# A nanobody against a Bordetella universal stress protein

The target is a universal stress family protein from Bordetella, possibly a single domain of it. All structures and outcomes here are computed, and none has been tested experimentally.

Target sequence: MLKILVPVDGSDAALRALQDAIDLAKDSRQGGELFLLNVQVPIVSGHAKRFLSQDQIDSYYKAESDEAFERALPLAQASGLTVHSDMRNGQYGDTIVGYAKEKGCTRIVMGTRGLGSVGGLLLGSVAQKVISLSPLPVTLVK

Starting nanobody: QVQLVESGGGLVQPGRSLRLSCAASGYTISKRLMAWYRQAPGKQRELVASIDSDGKTEYADSVKGRFTISRDNGKNTVYLQMNSLKPEDTAVYYCNVIFSDYWGQGTQVTVSS

Computed backbone of the complex, before any changes:
């Protein structure tokens, strides 16, 4: 049984990675499940954070996460595979690898770059960190 | 292209009211945390009011009970109703999507006799 973690951030690269993960799971004789994860870096300081209530901060994280899932979740659900989705606060690479371990994922499929990446870079910083930390196979999708 | 356009500012006497509008284009604000900031001459920009997607609001102590932030998601617009205006409210008022670089150009509010 494949348990494939696909980090999502609302980028086209994340969607291509998700499609690749769908194809992989559907081609597997063992079957597969999709685990979609959005990571939000915590707001740790700042005047706006002190002004806002915790409910407003939570609503902010939810809205950012909803945007990241807006295209990915329907695509995954249309596949007919079992889909799990979560949001976690934390540092991107550490949180991705930790979530994979928590859920018993068998591999990670992710884009080589995310939102706002510089076109001259071969590999984004999140992907580099995941490769460095992951005990699981990592597939990078261009 | 994302634009936030403030309007409704002007010159008013103390004790009067103004209603500011912030119309967004190229960006849907219905699920966003929105804010009004103001900047008086020689002062730093300060947060005045915020409203989240659920309609919950927060206000600076200096404006509580006098100002009301609201939103009309059908018009993709945020409002600031400013009652019982004081000379100390004189500033350029800016609309912002909180935790973003999306800012309006500002609208001047001057409270003077």
């Amino acid at each position: 049984m494949l348990k494939i973690l696909v980090p999502v951030d609302g980028s086209d690269a994340a969607l291509r990675a998700l499609q690749d993960a769908i194809d992989l799971a559907k081609d597997s004789r063992q079957g597969g499940e999709l685990f979609l994860l959005n990571v939000q870096v915590p707001i740790v300081s700042g005047h706006a954070k002190r002004f806002l209530s915790q409910d407003q901060i939570d609503s902010y994280y939810k809205a950012e996460s909803d945007e990241a899932f807006e295209r990915a979740l329907p695509l995954a659900q249309a596949s007919g595979l079992t889909v799990h989705s979560d949001m976690r606060n934390g540092q991107y690479g550490d949180t991705i690898v930790g979530y994979a371990k928590e859920k018993g994922c068998t591999r990670i499929v992710m884009g080589t770059r995310g939102l706002g990446s510089v076109g001259g870079l071969l590999l984004g910083s999140v992907a580099q960190k995941v490769i460095s930390l992951s005990p699981l196979p990592v597939t990078l999708v261009k | 292209q994302v634009q936030l356009v403030e309007s409704g500012g002007g010159l008013v006497q103390p004790g009067r009211s103004l209603r500011l509008s912030c119309a967004a284009s190229g960006y849907t604000i219905s699920k966003r945390l929105m804010a009004w900031y103001r900047q008086a001459p020689g002062k730093q920009r300060e947060l005045v009011a915020s409203i989240d997607s659920d309609g919950k609001t927060e206000y600076a102590d200096s404006v509580k009970g006098r100002f009301t932030i609201s939103r009309d998601n059908g018009k993709n617009t945020v409002y600031l109703q400013m009652n019982s205006l004081k000379p100390e409210d004189t500033a350029v008022y800016y609309c912002n999507v909180i935790f973003s670089d999306y800012w309006g150009q500002g609208t001047q509010v001057t409270v003077s006799s």

Residues are numbered sequentially along each chain, rather than by an antibody scheme.

The starting design sits on a mostly helical surface. In CDR1, R32 forms salt bridges with target E64 and E67, while L33 lies against target L52 and Q56. In CDR2, S50 hydrogen-bonds to target Q56, and K56 pairs with target D55. Framework L47 rests on target A48 and F51. From CDR3, F99 meets a hydrophobic patch formed by target I43, A48, L52, I57 and Y60.

Each mutant is built from the running best and compared with it. All changes are in the nanobody.

## Contacts across the three loops

How does a mutant with R32S in CDR1 and D52N in CDR2 fare?

Result: It is strongly disfavored by the calculation, with no reliable pose. Serine cannot reproduce the salt bridges to target E64 and E67, a plausible cause. D52 packs against target Q56 and S59, and the effect of neutralizing it cannot be separated out.

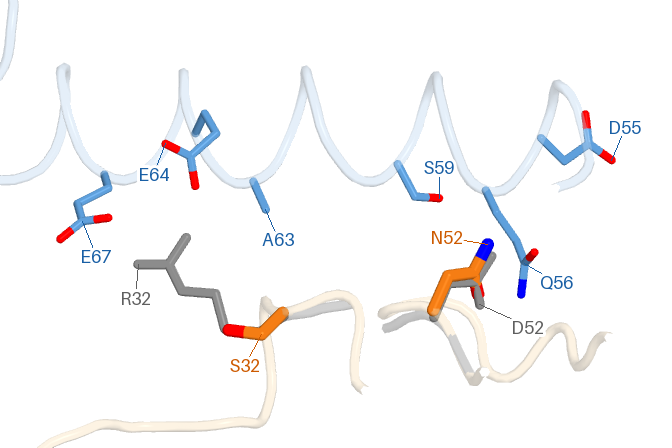
R32S and D52N overlaid on the starting pose near target Q56, S59, E64 and E67, with old side chains gray, new ones orange and target residues blue. Only one of the repeated predictions is pictured each time, with dashes for its possible hydrogen bonds; the text goes by what most predictions agree on, which may be fewer bonds.

What happens with L33F in CDR1 and F99L in CDR3?

Result: The pair is predicted to weaken binding sharply, and its placement is uncertain. Phenylalanine may crowd target L52 and Q56, while leucine may cover the hydrophobic patch less fully than F99.

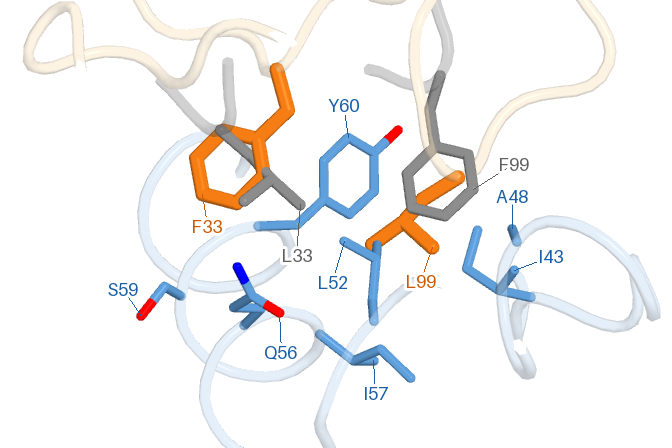
L33F and F99L with target I43, A48, L52, Q56 and Y60.

What do R32N and L33D do together in CDR1?

Result: They come out far behind in the prediction, without a trustworthy pose. The positive charge facing target E64 and E67 disappears, and a carboxylate replaces the leucine beside hydrophobic target L52. Either could be costly.

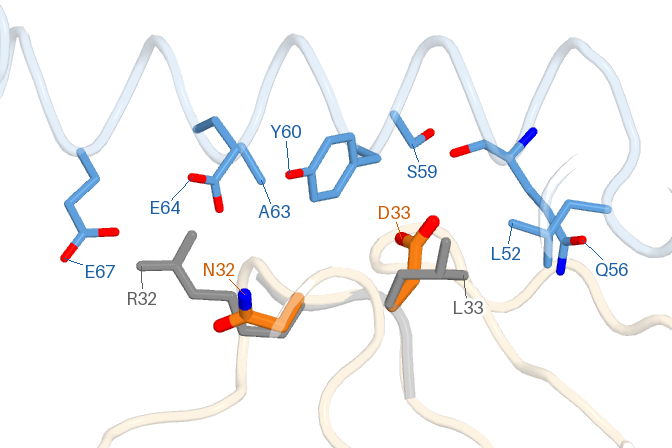
R32N and L33D overlaid on the starting pose near target L52, Q56, E64 and E67.

How does D52K combine with F99L?

Result: This mutant is predicted to diminish binding greatly, and no dependable pose emerges. A long lysine may fit poorly against target Q56 and S59, and the aromatic ring over the hydrophobic patch is again missing.

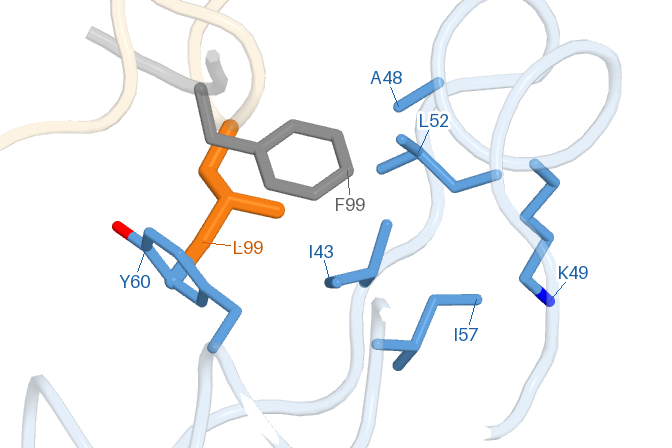
F99L with target I43, A48, L52, I57 and Y60.

What follows from K56S and E58Y in CDR2?

Result: The calculation strongly disfavors them and cannot place the nanobody with confidence. Serine gives up the salt bridge to target D55, while tyrosine adds bulk where E58 meets target F51 and S53. Their individual effects are unknown.

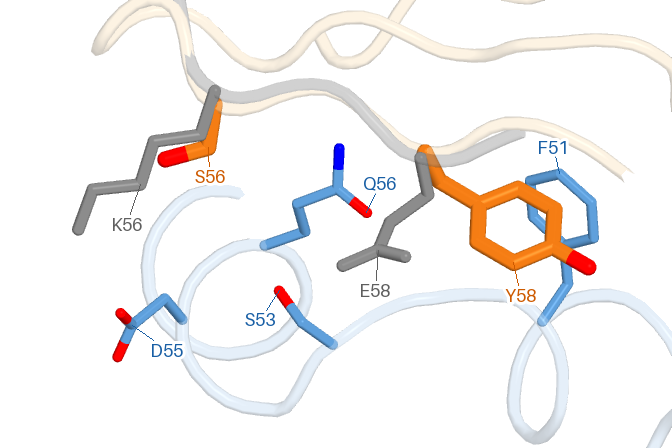
K56S and E58Y overlaid on the starting pose near target F51, S53, D55 and Q56.

How do K31R in CDR1 and I98M in CDR3 compare?

Result: They are predicted to boost binding, and both are carried forward. K31 only grazes target A63, whereas arginine also brushes D66. Methionine keeps the isoleucine's contact with target L52 and extends to A48. Elsewhere, L33 gains packing on target Y60, and E58 on target L52. Longer, flexible side chains may fit better here, though neither change is tested alone.

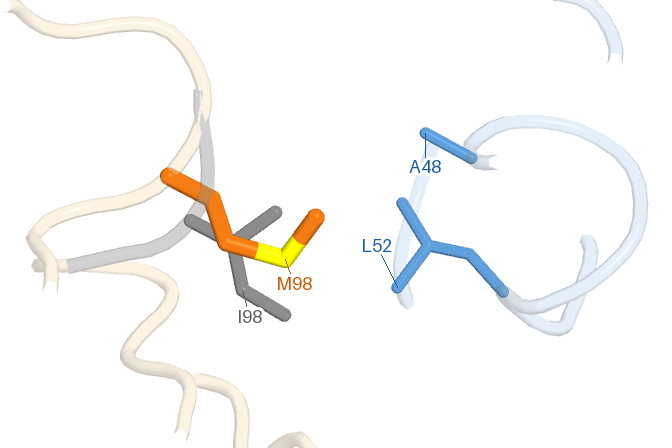
I98M with target A48 and L52.

## CDR2 and the surface around target Q56

What is the effect of D52A with D54N?

Result: The mutant comes out ahead in the prediction and becomes the running best. Alanine preserves the packing on target Q56, and N54 settles against target S59, which D54 hardly reaches. S50 adds a backbone hydrogen bond with target Q56. Removing negative charge near target D55 may ease repulsion.

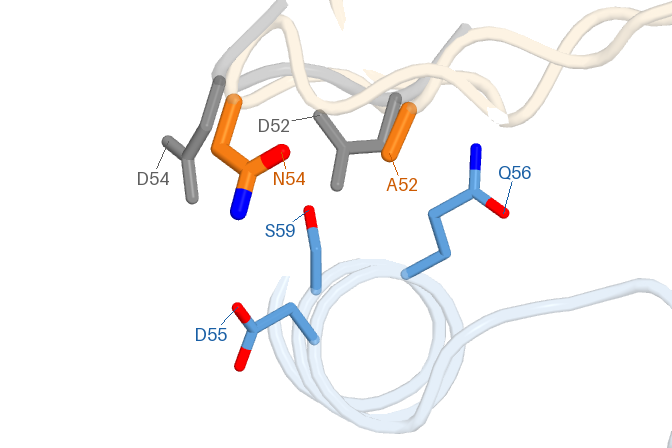
D52A and D54N with target D55, Q56 and S59.

Where do S50T and Y59L leave the design?

Result: Predicted binding is essentially unchanged, so the running best stands. Threonine retains the serine's packing on target F51 and hydrogen bonds with Q56, and also reaches L52. Position 59 only skims target F51 with either side chain. K56 gains packing on target D55, but N54 loses it on target S59, as do E58 and M98 on target L52. These shifts may cancel.

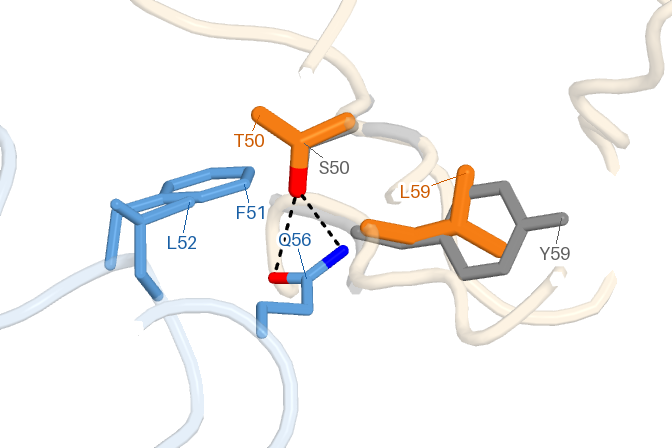
S50T and Y59L with target F51, L52 and Q56.

What about A52P together with T57I?

Result: Binding is predicted to weaken markedly, with no convincing pose. A52 packs against target Q56, which T57 scarcely touches. Proline's backbone constraint or the larger isoleucine could disturb CDR2.

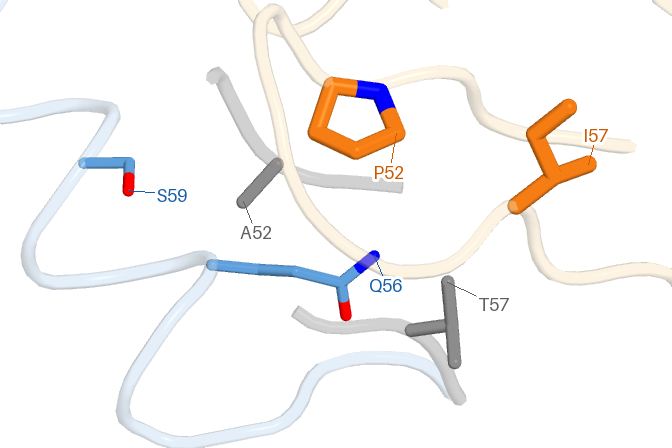
A52P and T57I with target Q56 and S59.

How does N54H perform alongside M98I?

Result: The pair is heavily disfavored by the calculation. Histidine keeps the packing on target S59 and adds a hydrogen bond to D55, while the restored isoleucine still meets target L52. However, S50 and E58 both lose their packing on target F51, and nanobody S53 loses its hydrogen bond to target S59. The new bond apparently does not make up for these losses.

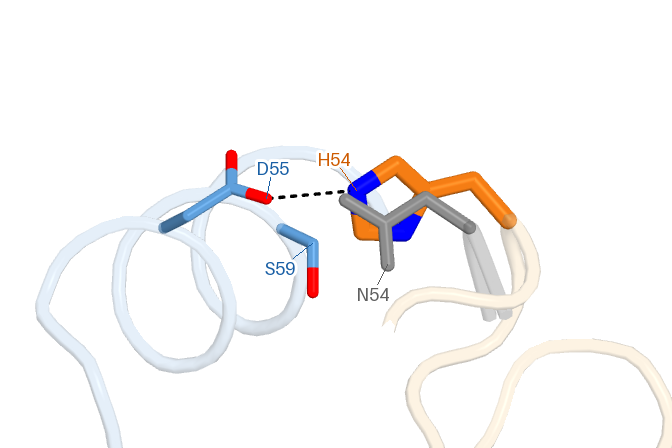
N54H with target D55 and S59.

What does K56H do on its own?

Result: It comes out far behind in the prediction. In the running best, K56 packs on target Q56 and shares a backbone hydrogen bond with it. Histidine keeps that bond, shifts its packing to target D55 and hydrogen-bonds there, while E58 loses contact with target L52. The contacts hardly explain so large a drop, though lysine's charge and flexibility may matter.

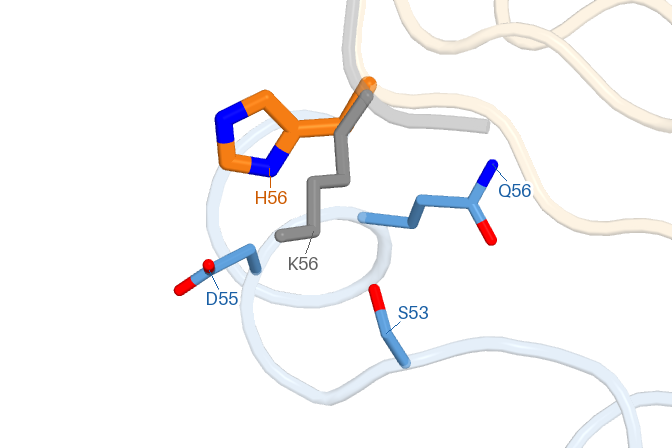
K56H with target S53, D55 and Q56.

## The hydrophobic patch and the neighboring helix

How do K56Q and F99I fare together?

Result: They are predicted to diminish binding severely, leaving the pose unresolved. Glutamine removes the positive charge beside target D55 and Q56. Branched isoleucine lacks the flat ring that spans target I43, A48, L52 and Y60. Both losses may contribute.

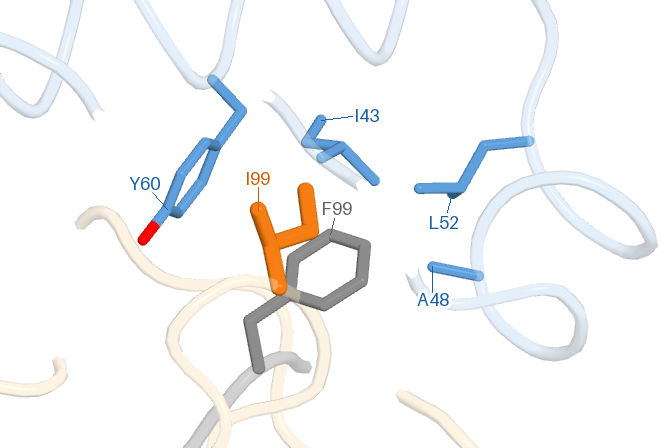
F99I with target I43, A48, L52 and Y60.

What comes of I51T and Y59R in CDR2?

Result: The calculation disfavors them by a wide margin and finds no reliable pose. I51 has only glancing contact with target Q56, and Y59 with target F51, so direct contacts explain little. The more polar replacements might unsettle the loop's own structure.

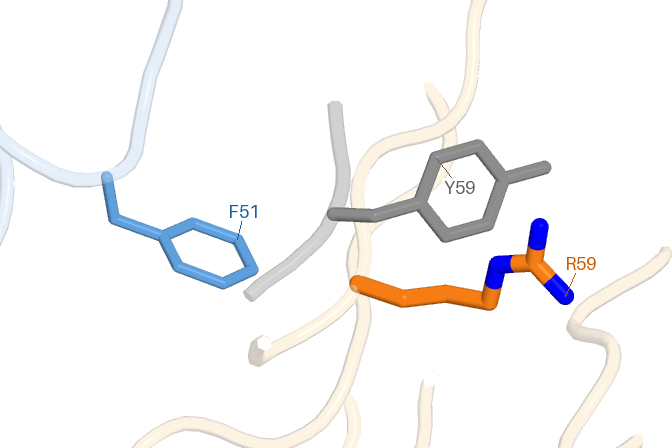
Y59R with target F51.

What is the effect of R32H alone?

Result: It is predicted to weaken binding substantially. The salt bridges to target E64 and E67 give way to a hydrogen bond with E67, although K56 gains packing on target D55. Histidine is shorter and mostly neutral, suggesting that this site needs arginine's reach and charge. That also fits the mutants containing R32S and R32N.

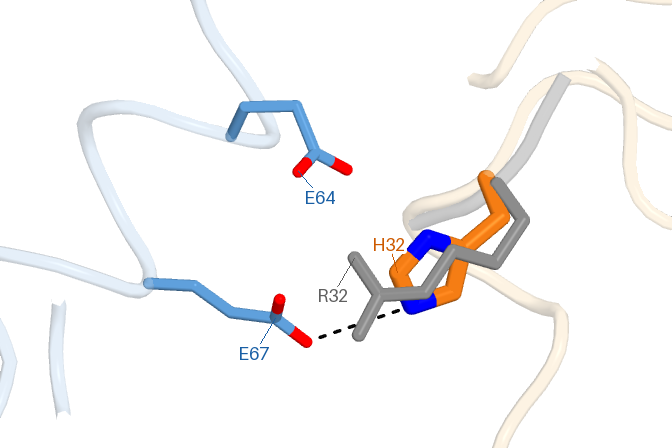
R32H with target E64 and E67.

How does S53P in CDR2 compare?

Result: It is favored by the calculation and is carried forward. Serine's hydrogen bond to target S59 is exchanged for proline packing against target S59, Y60 and A63. N54 gains a backbone hydrogen bond with target S59, while L33 loses packing on target Q56, and E58 on target L52. The ring probably fits the helix surface well and may also steady the loop.

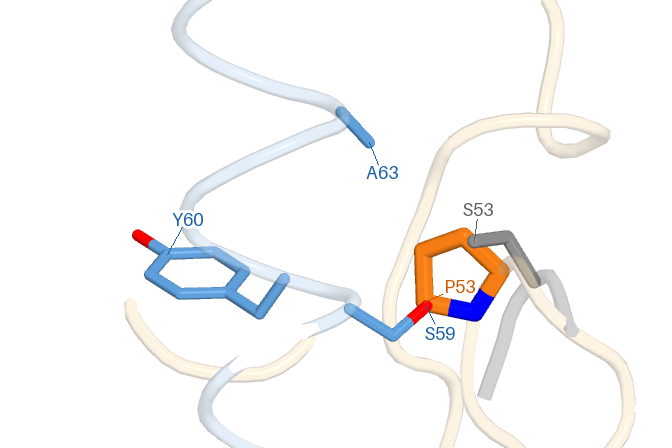
S53P with target S59, Y60 and A63.

## The complete interface

The best design overall carries K31R, D52A, S53P, D54N and I98M. It comes out far ahead of the start in the prediction, with moderate confidence in the modelled interface.

Final nanobody: QVQLVESGGGLVQPGRSLRLSCAASGYTISRRLMAWYRQAPGKQRELVASIAPNGKTEYADSVKGRFTISRDNGKNTVYLQMNSLKPEDTAVYYCNVMFSDYWGQGTQVTVSS

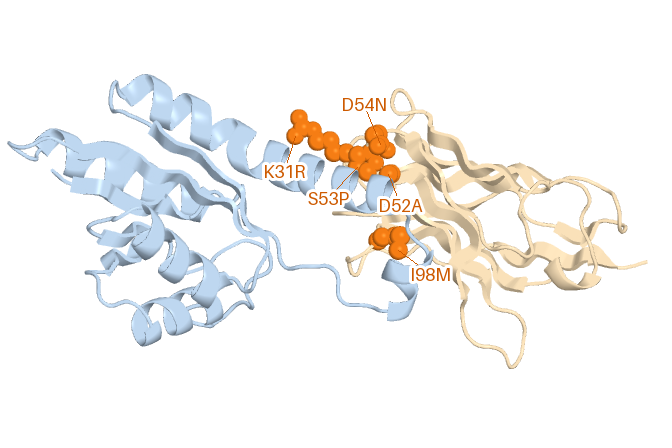
The whole final complex, with the target pale blue, the nanobody pale orange and side chains that differ from the start as orange spheres.

The predictions favor long, positive side chains facing the target's acidic helix. R32 pairs with target E64 and E67, and in the final model R31 pairs with target E70.

On the hydrophobic side, they favor F99 over target I43, A48, L52 and Y60, supported by L33 and M98 against target L52 and L47 against target F51. Every mutant replacing F99 or L33 falls far behind, although each carries another change too.

In CDR2, the favored arrangement has a small hydroxyl side chain at 50 hydrogen-bonding to target Q56, alanine at 52, and proline at 53 against target S59, Y60 and A63. Neutral N54 hydrogen-bonds with target D55 and S59, K56 lies along target D55 and Q56, and E58 rests on target F51, S53 and Q56.

The clearest predicted penalties come from histidine in place of R32 or K56. Paired changes also argue for caution with aliphatic replacements for F99, aromatic bulk or negative charge at 33, and lysine or proline at 52.